# A minibinder against an integrase zinc-binding domain-containing protein

The starting design is a helical minibinder of 67 residues, modelled against an integrase zinc-binding domain-containing protein from Amphiamblys sp. WSBS2006. All structures and binding effects here are computed, not measured.

Target: MPFAWTASALKELIVFLKTGKHQPLRSKEQRKATVRRANSFRLQETALLYFWKKEKSWRRVYLEEEAADKKAHLEEIHRRGHAGHIATRKAAAEEIYPVRDSEIEEVISECRVCDHKGKR

Starting binder: SPFDGFLNSLSIEELQSLYFRLNFPVMIEDGFSEDDIAEIARGHSRQQLINKSRFDLDELAEEAARQ

The predicted pose of the binder on its target:
């Protein structure tokens, strides 16, 4: 499973990145952990970005409540070439972290172009 | 924070250098290369660099006071 951060941890991180402050009632150790984790992230306006060390590039991270936005982003990636699962997942992984197989399969299964071309 | 005057006086390049110096040991331990750390510093906004460096400097000052 490539994604280990909880929604709570990501929201805490966003507060720190935006304001330099922490959520209430956080211990010193929790604050230090958040600040250390912040070294892998940045905010571009409201978009949380994660630095992927392997490719030295920033990936968009979506919160749980942003699932519709993540799906729209995956749909846009798929529509660039209407590729199959493997190619779509590879293209998505260059822009989004994490990417789950079920999310890719949902996007492809709902694509009207690929539904008509599914016998290619 | 007693460091706000200092931090607000720095150029973006000086803030990036400060971030690099303050975070180099921990980021190396976390598996970042030297080039990664420099790239990350360049990717942060001025405000993000200030927020991070304020925390780091406050921590260093607190540690020094305990010694």
């Amino acid at each position: 499973m490539p994604f280990a951060w909880t929604a709570s941890a990501l929201k805490e991180l966003i507060v720190f990145l935006k304001t330099g402050k922490h959520q209430p009632l956080r211990s010193k150790e929790q604050r230090k952990a958040t600040v250390r984790r912040a070294n892998s992230f940045r905010l571009q306006e409201t978009a949380l970005l994660y630095f992927w060390k392997k490719e030295k590039s920033w990936r968009r991270v979506y919160l749980e409540e942003e699932a519709a936005d993540k799906k729209a982003h995956l749909e846009e990636i798929h529509r660039r070439g209407h590729a199959g699962h493997i190619a779509t997942r590879k293209a998505a992984a260059e822009e989004i972290y994490p990417v789950r197989d079920s999310e890719i399969e949902e996007v492809i299964s709902e694509c009207r172009v690929c539904d008509h071309k599914g016998k290619r | 924070s007693p460091f706000d005057g200092f931090l607000n006086s720095l150029s973006i390049e000086e803030l990036q250098s400060l971030y690099f110096r303050l975070n180099f040991p921990v980021m190396i331990e976390d598996g970042f290369s030297e080039d990664d750390i420099a790239e990350i510093a360049r990717g942060h906004s001025r405000q993000q660099l200030i927020n991070k460096s304020r925390f780091d400097l406050d921590e260093l000052a607190e540690e020094a006071a305990r010694q």

The binder's second helix lies against the target's Arg36 and Asn39. The following loop and third helix cover target strands bearing Phe51, Lys56 and Trp58. The fourth helix runs from the target's Phe16 and Leu17, past Val35, to Lys28. Each candidate carries one binder mutation and is compared with the current lead, initially this design.

## The target's strands

Q: What does Ile40Leu do in the binder's third helix?

A: Predicted binding is weaker. Leucine meets the target's Phe51 and Trp58 as isoleucine does, but elsewhere the binder's Ser33 and His44 lose hydrogen bonds and its Phe32 leaves target Ser40, while its Gln48 gains a backbone bond. The cost may lie in these surrounding shifts.

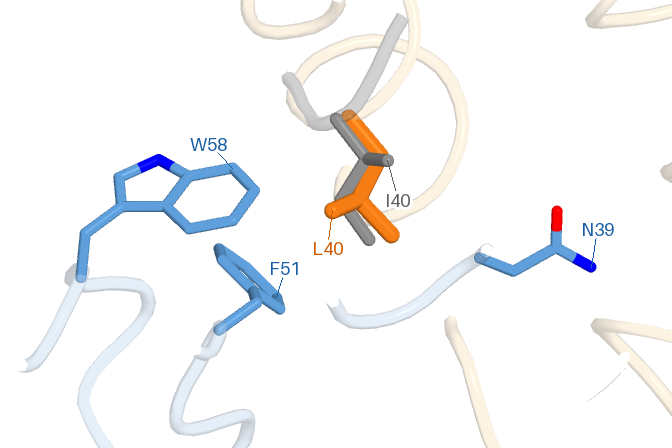
Ile40Leu near target Phe51 and Trp58, with the old side chain gray, the new one orange and target residues blue. These views use one predicted model apiece and draw its polar contacts as dashes; the text goes by what most predictions agree on, which may be fewer bonds.

Q: How does Phe32Ile fare in the preceding loop?

A: It is predicted to bind far worse. Phenylalanine rests against the target's Ser40, Phe51 and Lys53, whereas isoleucine only grazes Ser40, and binder Ser33 loses its bond to target Lys56. A short, branched side chain apparently cannot span the surface that the ring covers.

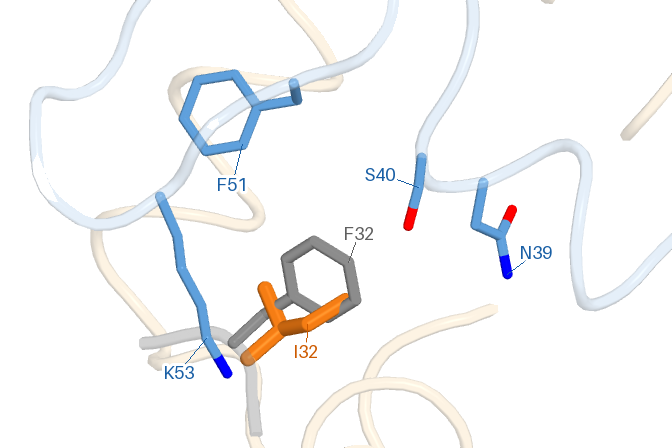
Phe32Ile with target Ser40, Phe51 and Lys53.

Q: And Glu39Ser, in the third helix?

A: Predicted binding hardly changes. Glutamate leans on the target's Phe51 and serine scarcely reaches it, so this contact seems dispensable. The starting design remains the current lead.

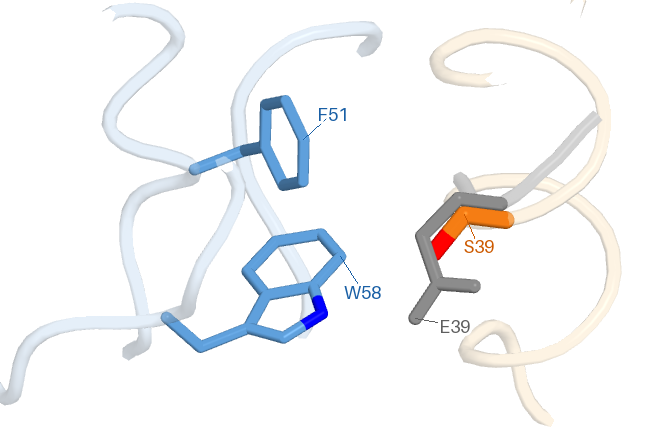
Glu39Ser beside target Phe51 and Trp58.

## The binder's fourth helix and its approach

Q: What happens with Glu62Phe, near the binder's C-terminus?

A: The candidate is predicted to bind about as well. The salt bridge to target Lys28 disappears, and the ring only brushes that lysine. Binder Arg66 also moves away from Lys28, perhaps offsetting the loss.

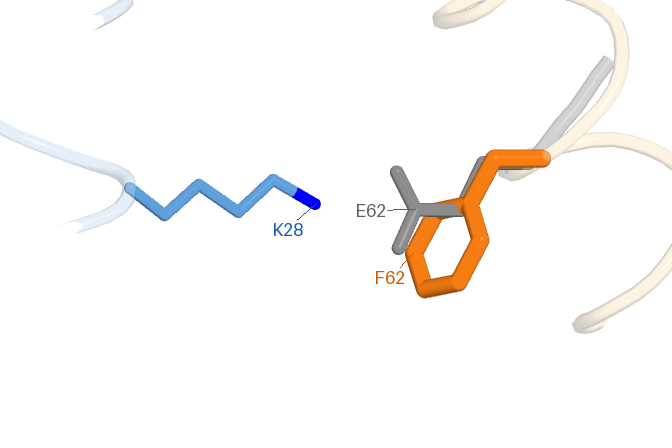
Glu62Phe beside target Lys28.

Q: What about Gln48Glu, early in the same helix?

A: Predicted binding is stronger. Glutamate keeps glutamine's hydrogen bond to the backbone of target Leu43 and also settles against Leu17, Arg42 and Leu43. Binder His44 trades a backbone bond for contact with target Arg42, and binder Asn51 reaches target Thr19. A negative charge plausibly suits the neighbourhood of Arg42, although no salt bridge appears. This candidate becomes the current lead.

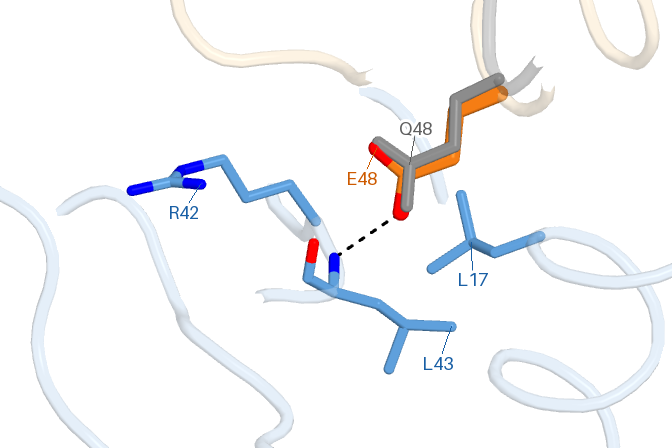
Gln48Glu with target Leu17, Arg42 and Leu43.

Q: How does Gly43His, at the end of the third helix, compare?

A: Predicted binding stays level. Glycine's backbone bond to target Arg42 gives way to histidine lying against Arg42 and Trp58, while binder Glu48 loosens against target Leu43. Gains and losses may cancel.

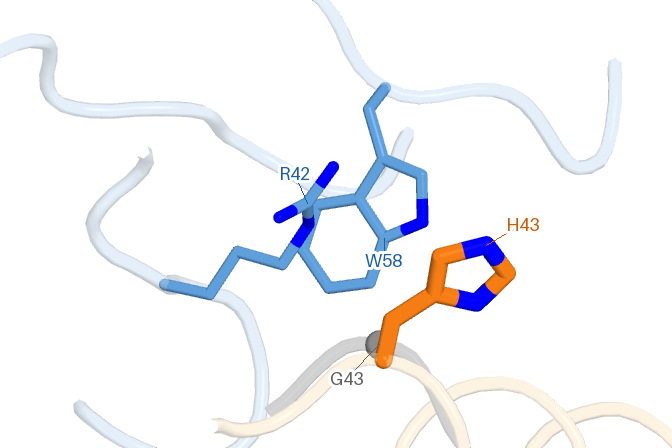
Gly43His with target Arg42 and Trp58.

Q: What follows from Phe55Leu, midway along the fourth helix?

A: Predicted binding is much weaker. Phenylalanine nestles among the target's His22, Arg31, Lys32 and Val35. Leucine touches Phe16 and Gly20 instead, and binder Glu48 loses target Leu17. Both side chains are hydrophobic, so the ring's size and flat shape probably matter.

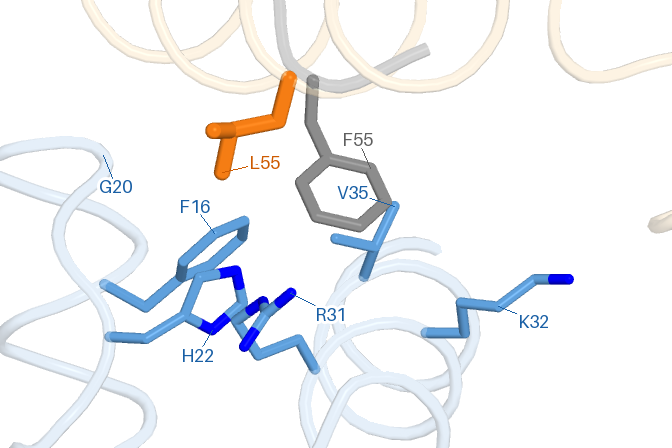
Phe55Leu among target Phe16, Gly20, His22, Arg31, Lys32 and Val35.

Q: What does the charge reversal Arg66Glu do?

A: It leaves predicted binding much the same. Arginine sits near the target's Lys28, which is also positive. Glutamate removes that pairing but finds no lasting partner. Any repulsion was probably small, as is common at an exposed chain end.

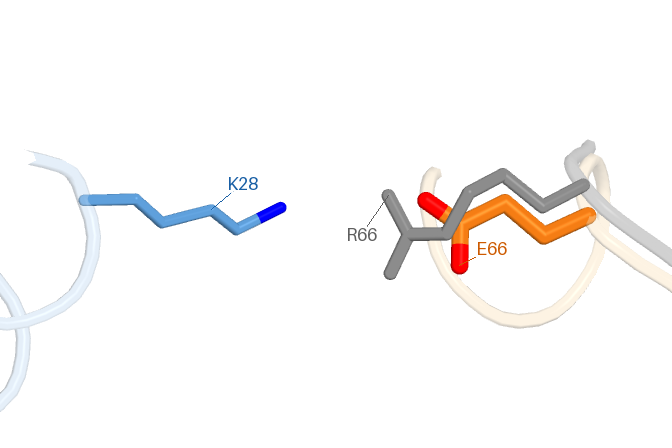
Arg66Glu near target Lys28.

## The target's positively charged helix

Q: How does Asp30Tyr fare in the binder's second helix?

A: It is predicted to bind worse. The backbone hydrogen bond to target Lys53 survives, but tyrosine cannot replace aspartate's salt bridge to Arg36. Binder Glu29 loses its own bridge to that arginine too, and leaving Arg36 without these acidic partners is a likely cause.

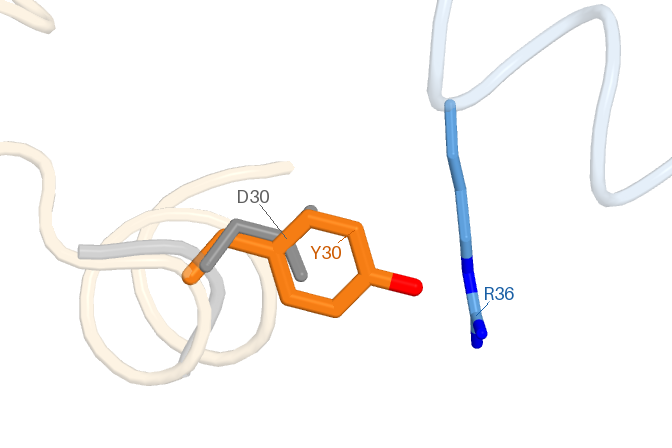
Asp30Tyr beside target Arg36.

Q: What comes of Glu59Leu in the fourth helix?

A: Predicted binding is essentially unchanged. Glutamate only skims the target's Lys28 and Lys32, while leucine rests on Lys32. A lysine's hydrocarbon stem can accept such a neighbour, but the contact appears to be worth little.

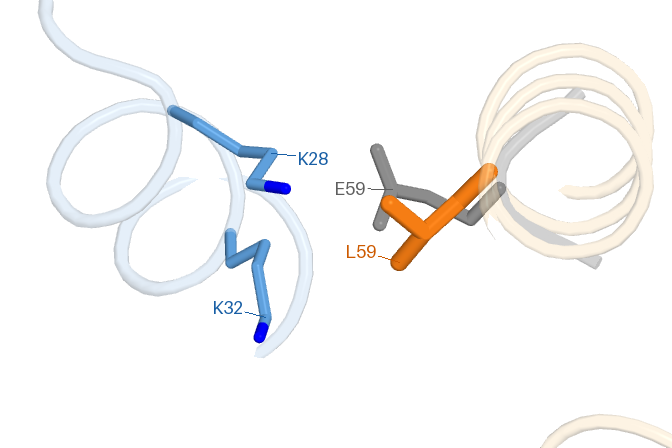
Glu59Leu with target Lys28 and Lys32.

Q: And the bulkier Glu59Trp?

A: This too is predicted to bind about as well as the current lead. Tryptophan lies against target Lys28 and Lys32, binder Glu63 gains a salt bridge to Lys28, and binder Lys52 bonds to the backbone of target Val35. Binder Asn51 loses target Thr19. The contacts do not explain the lack of a gain, and Glu59 stays.

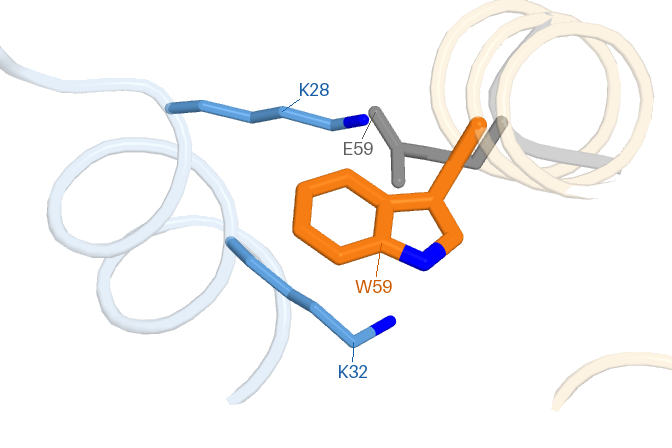
Glu59Trp with target Lys28 and Lys32.

## Between the target's helices and along the rim

Q: What does Lys52Phe do in the fourth helix?

A: The candidate is predicted to bind better. Lysine touches the target's Phe16 and Val35 and hydrogen bonds to Asn39. Phenylalanine gives up that bond but fits against Phe16, Leu17, Val35, Ala38 and Asn39. Filling this largely hydrophobic patch without burying a charge seems to outweigh the losses, which include binder Gly43 and His44 letting go of target Arg42. The current lead now carries Gln48Glu + Lys52Phe.

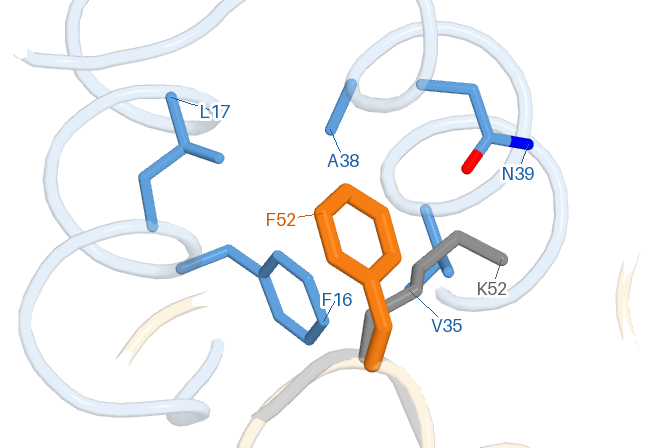
Lys52Phe among target Phe16, Leu17, Val35, Ala38 and Asn39.

Q: How about Glu29Lys, in the second helix?

A: There is no appreciable change in predicted binding. The salt bridge from this position to target Arg36 goes, and lysine makes no consistent contact, while binder Glu59 gains a bridge to target Lys32. Asp30 still pairs with Arg36 and may be enough.

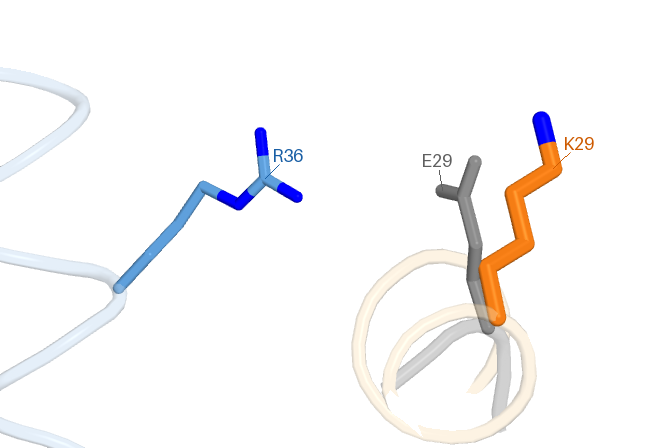
Glu29Lys beside target Arg36.

Q: What does Glu59Met do in the fourth helix?

A: Predicted binding holds steady. Glutamate now rests on target Lys32, and methionine extends the contact to Lys28, while binder Gly43 regains its bond to target Arg42. Added contact with these flexible lysines again seems to count for little.

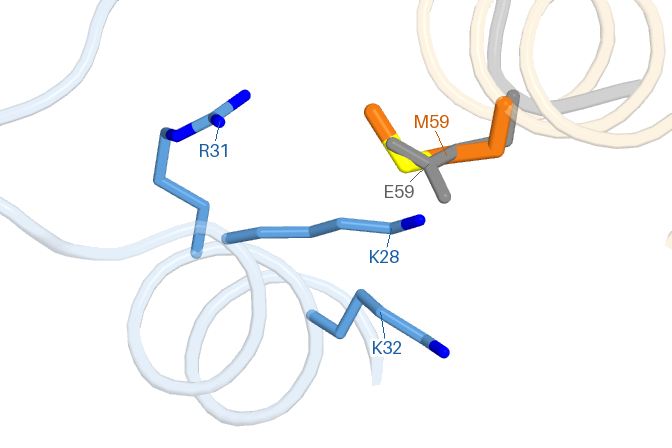
Glu59Met near target Lys28, Arg31 and Lys32.

Q: And Glu62Ser, a turn further along?

A: It is predicted to bind similarly. Serine hardly reaches target Lys28, so the salt bridge is lost, and here too binder Gly43 regains its backbone bond. Both a large and a small replacement are tolerated, suggesting that the bridge contributes little.

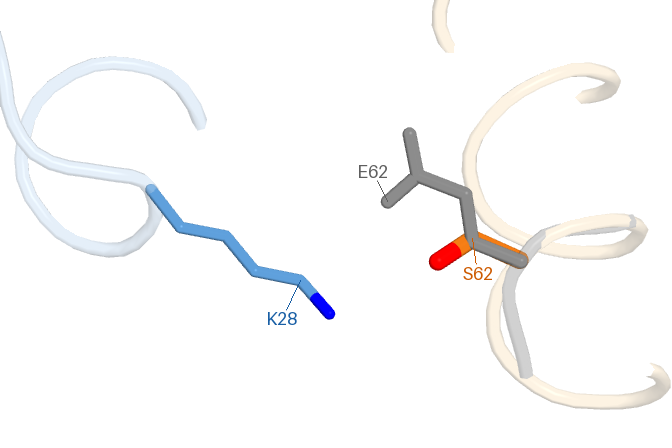
Glu62Ser beside target Lys28.

Q: What happens with Glu59Asp?

A: Predicted binding is neither stronger nor weaker. Where glutamate simply leans on target Lys32, aspartate forms salt bridges with Lys28 and Lys32. Exposed ion pairs compete with water, which may be why they bring no advantage.

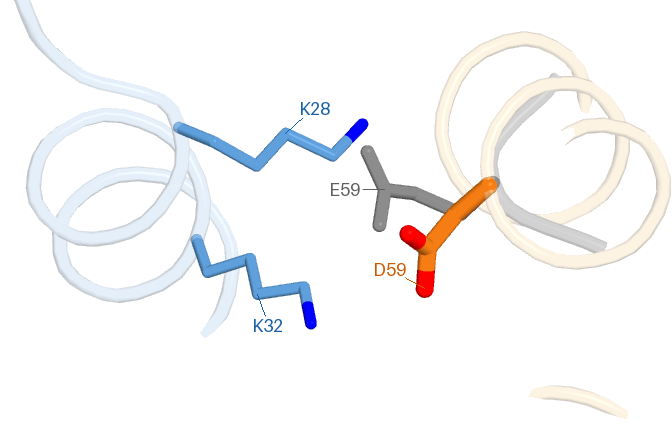
Glu59Asp with target Lys28 and Lys32.

## Where the target's helix meets its strands, and the neighbouring surfaces

Q: How does His44Tyr fare in the loop before the fourth helix?

A: Predicted binding barely moves. Histidine makes only glancing contact, while tyrosine hydrogen bonds to the target backbone at Ala38, Asn39 and Phe41 and lies against Phe41 and Arg42. Binder Phe32 and Asn51 gain contacts too, but binder Glu39 loses target Phe51 and binder Glu48 loses target Arg42. Those losses might offset the gains, though the contacts leave this open.

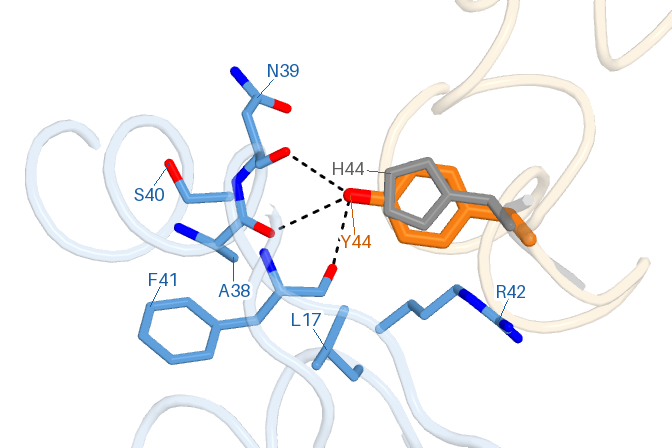
His44Tyr with target Ala38, Asn39, Phe41 and Arg42.

Q: What does Ile40Leu do in the current lead?

A: This time the candidate is predicted to bind about equally well. Leucine again keeps the target's Phe51 and Trp58. Binder Asp30 loses its backbone bond to target Lys53, while binder Asp36 reaches that lysine and binder His44 bonds to the backbone of target Asn39. The effect of this swap seems to depend on how its surroundings adjust.

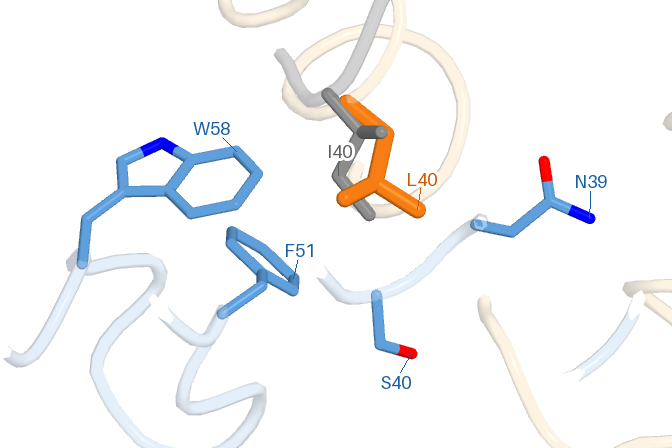
Ile40Leu with target Asn39, Ser40, Phe51 and Trp58.

Q: And Phe55Tyr in the fourth helix?

A: Predicted binding is comparable. Tyrosine keeps the target's Phe16 and Val35 but loses phenylalanine's contacts with His22, Arg31 and Lys32. Since leucine fares so much worse here, an aromatic ring against Val35 may matter more than those other contacts. Phe55 stays.

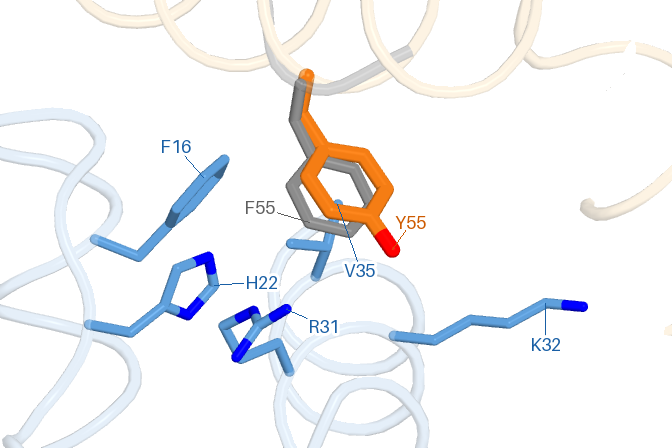
Phe55Tyr among target Phe16, His22, Arg31, Lys32 and Val35.

## The whole interface

The best design overall carries Gln48Glu + Lys52Phe. It is predicted to bind better than the starting design, and its interface is modelled with confidence.

Final binder: SPFDGFLNSLSIEELQSLYFRLNFPVMIEDGFSEDDIAEIARGHSRQELINFSRFDLDELAEEAARQ

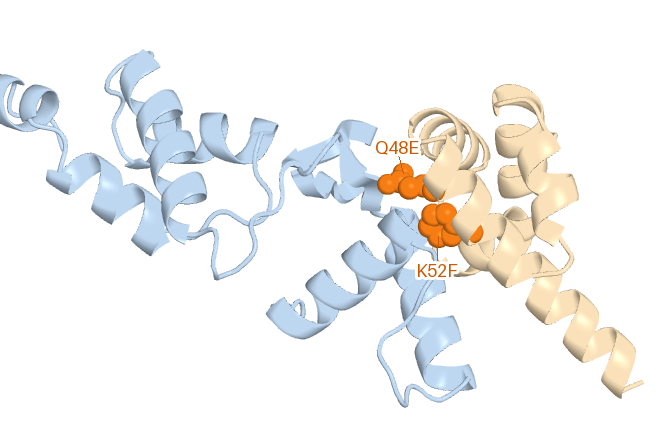
The final complex, with the target pale blue, the binder pale orange and the side chains of Gln48Glu + Lys52Phe as orange spheres.

The predictions favor aromatic side chains at the heart of this interface: binder Phe32 against target Phe51 and Lys53, binder Phe52 in the patch around target Phe16, Leu17, Val35 and Ala38, and phenylalanine or tyrosine at binder position 55 beside target Val35. They also favor glutamate at binder position 48, near target Arg42, and aspartate at 30, paired with target Arg36. At binder position 40, over target Phe51 and Trp58, isoleucine is the safer choice.

Binder positions 29, 39, 43, 44, 59, 62 and 66 tolerate the replacements tried, and extra contacts with target Lys28 and Lys32 bring no predicted gain. The changes to avoid are replacing the ring at 32 or 55 with a smaller aliphatic side chain and leaving the target's Arg36 without an acidic partner.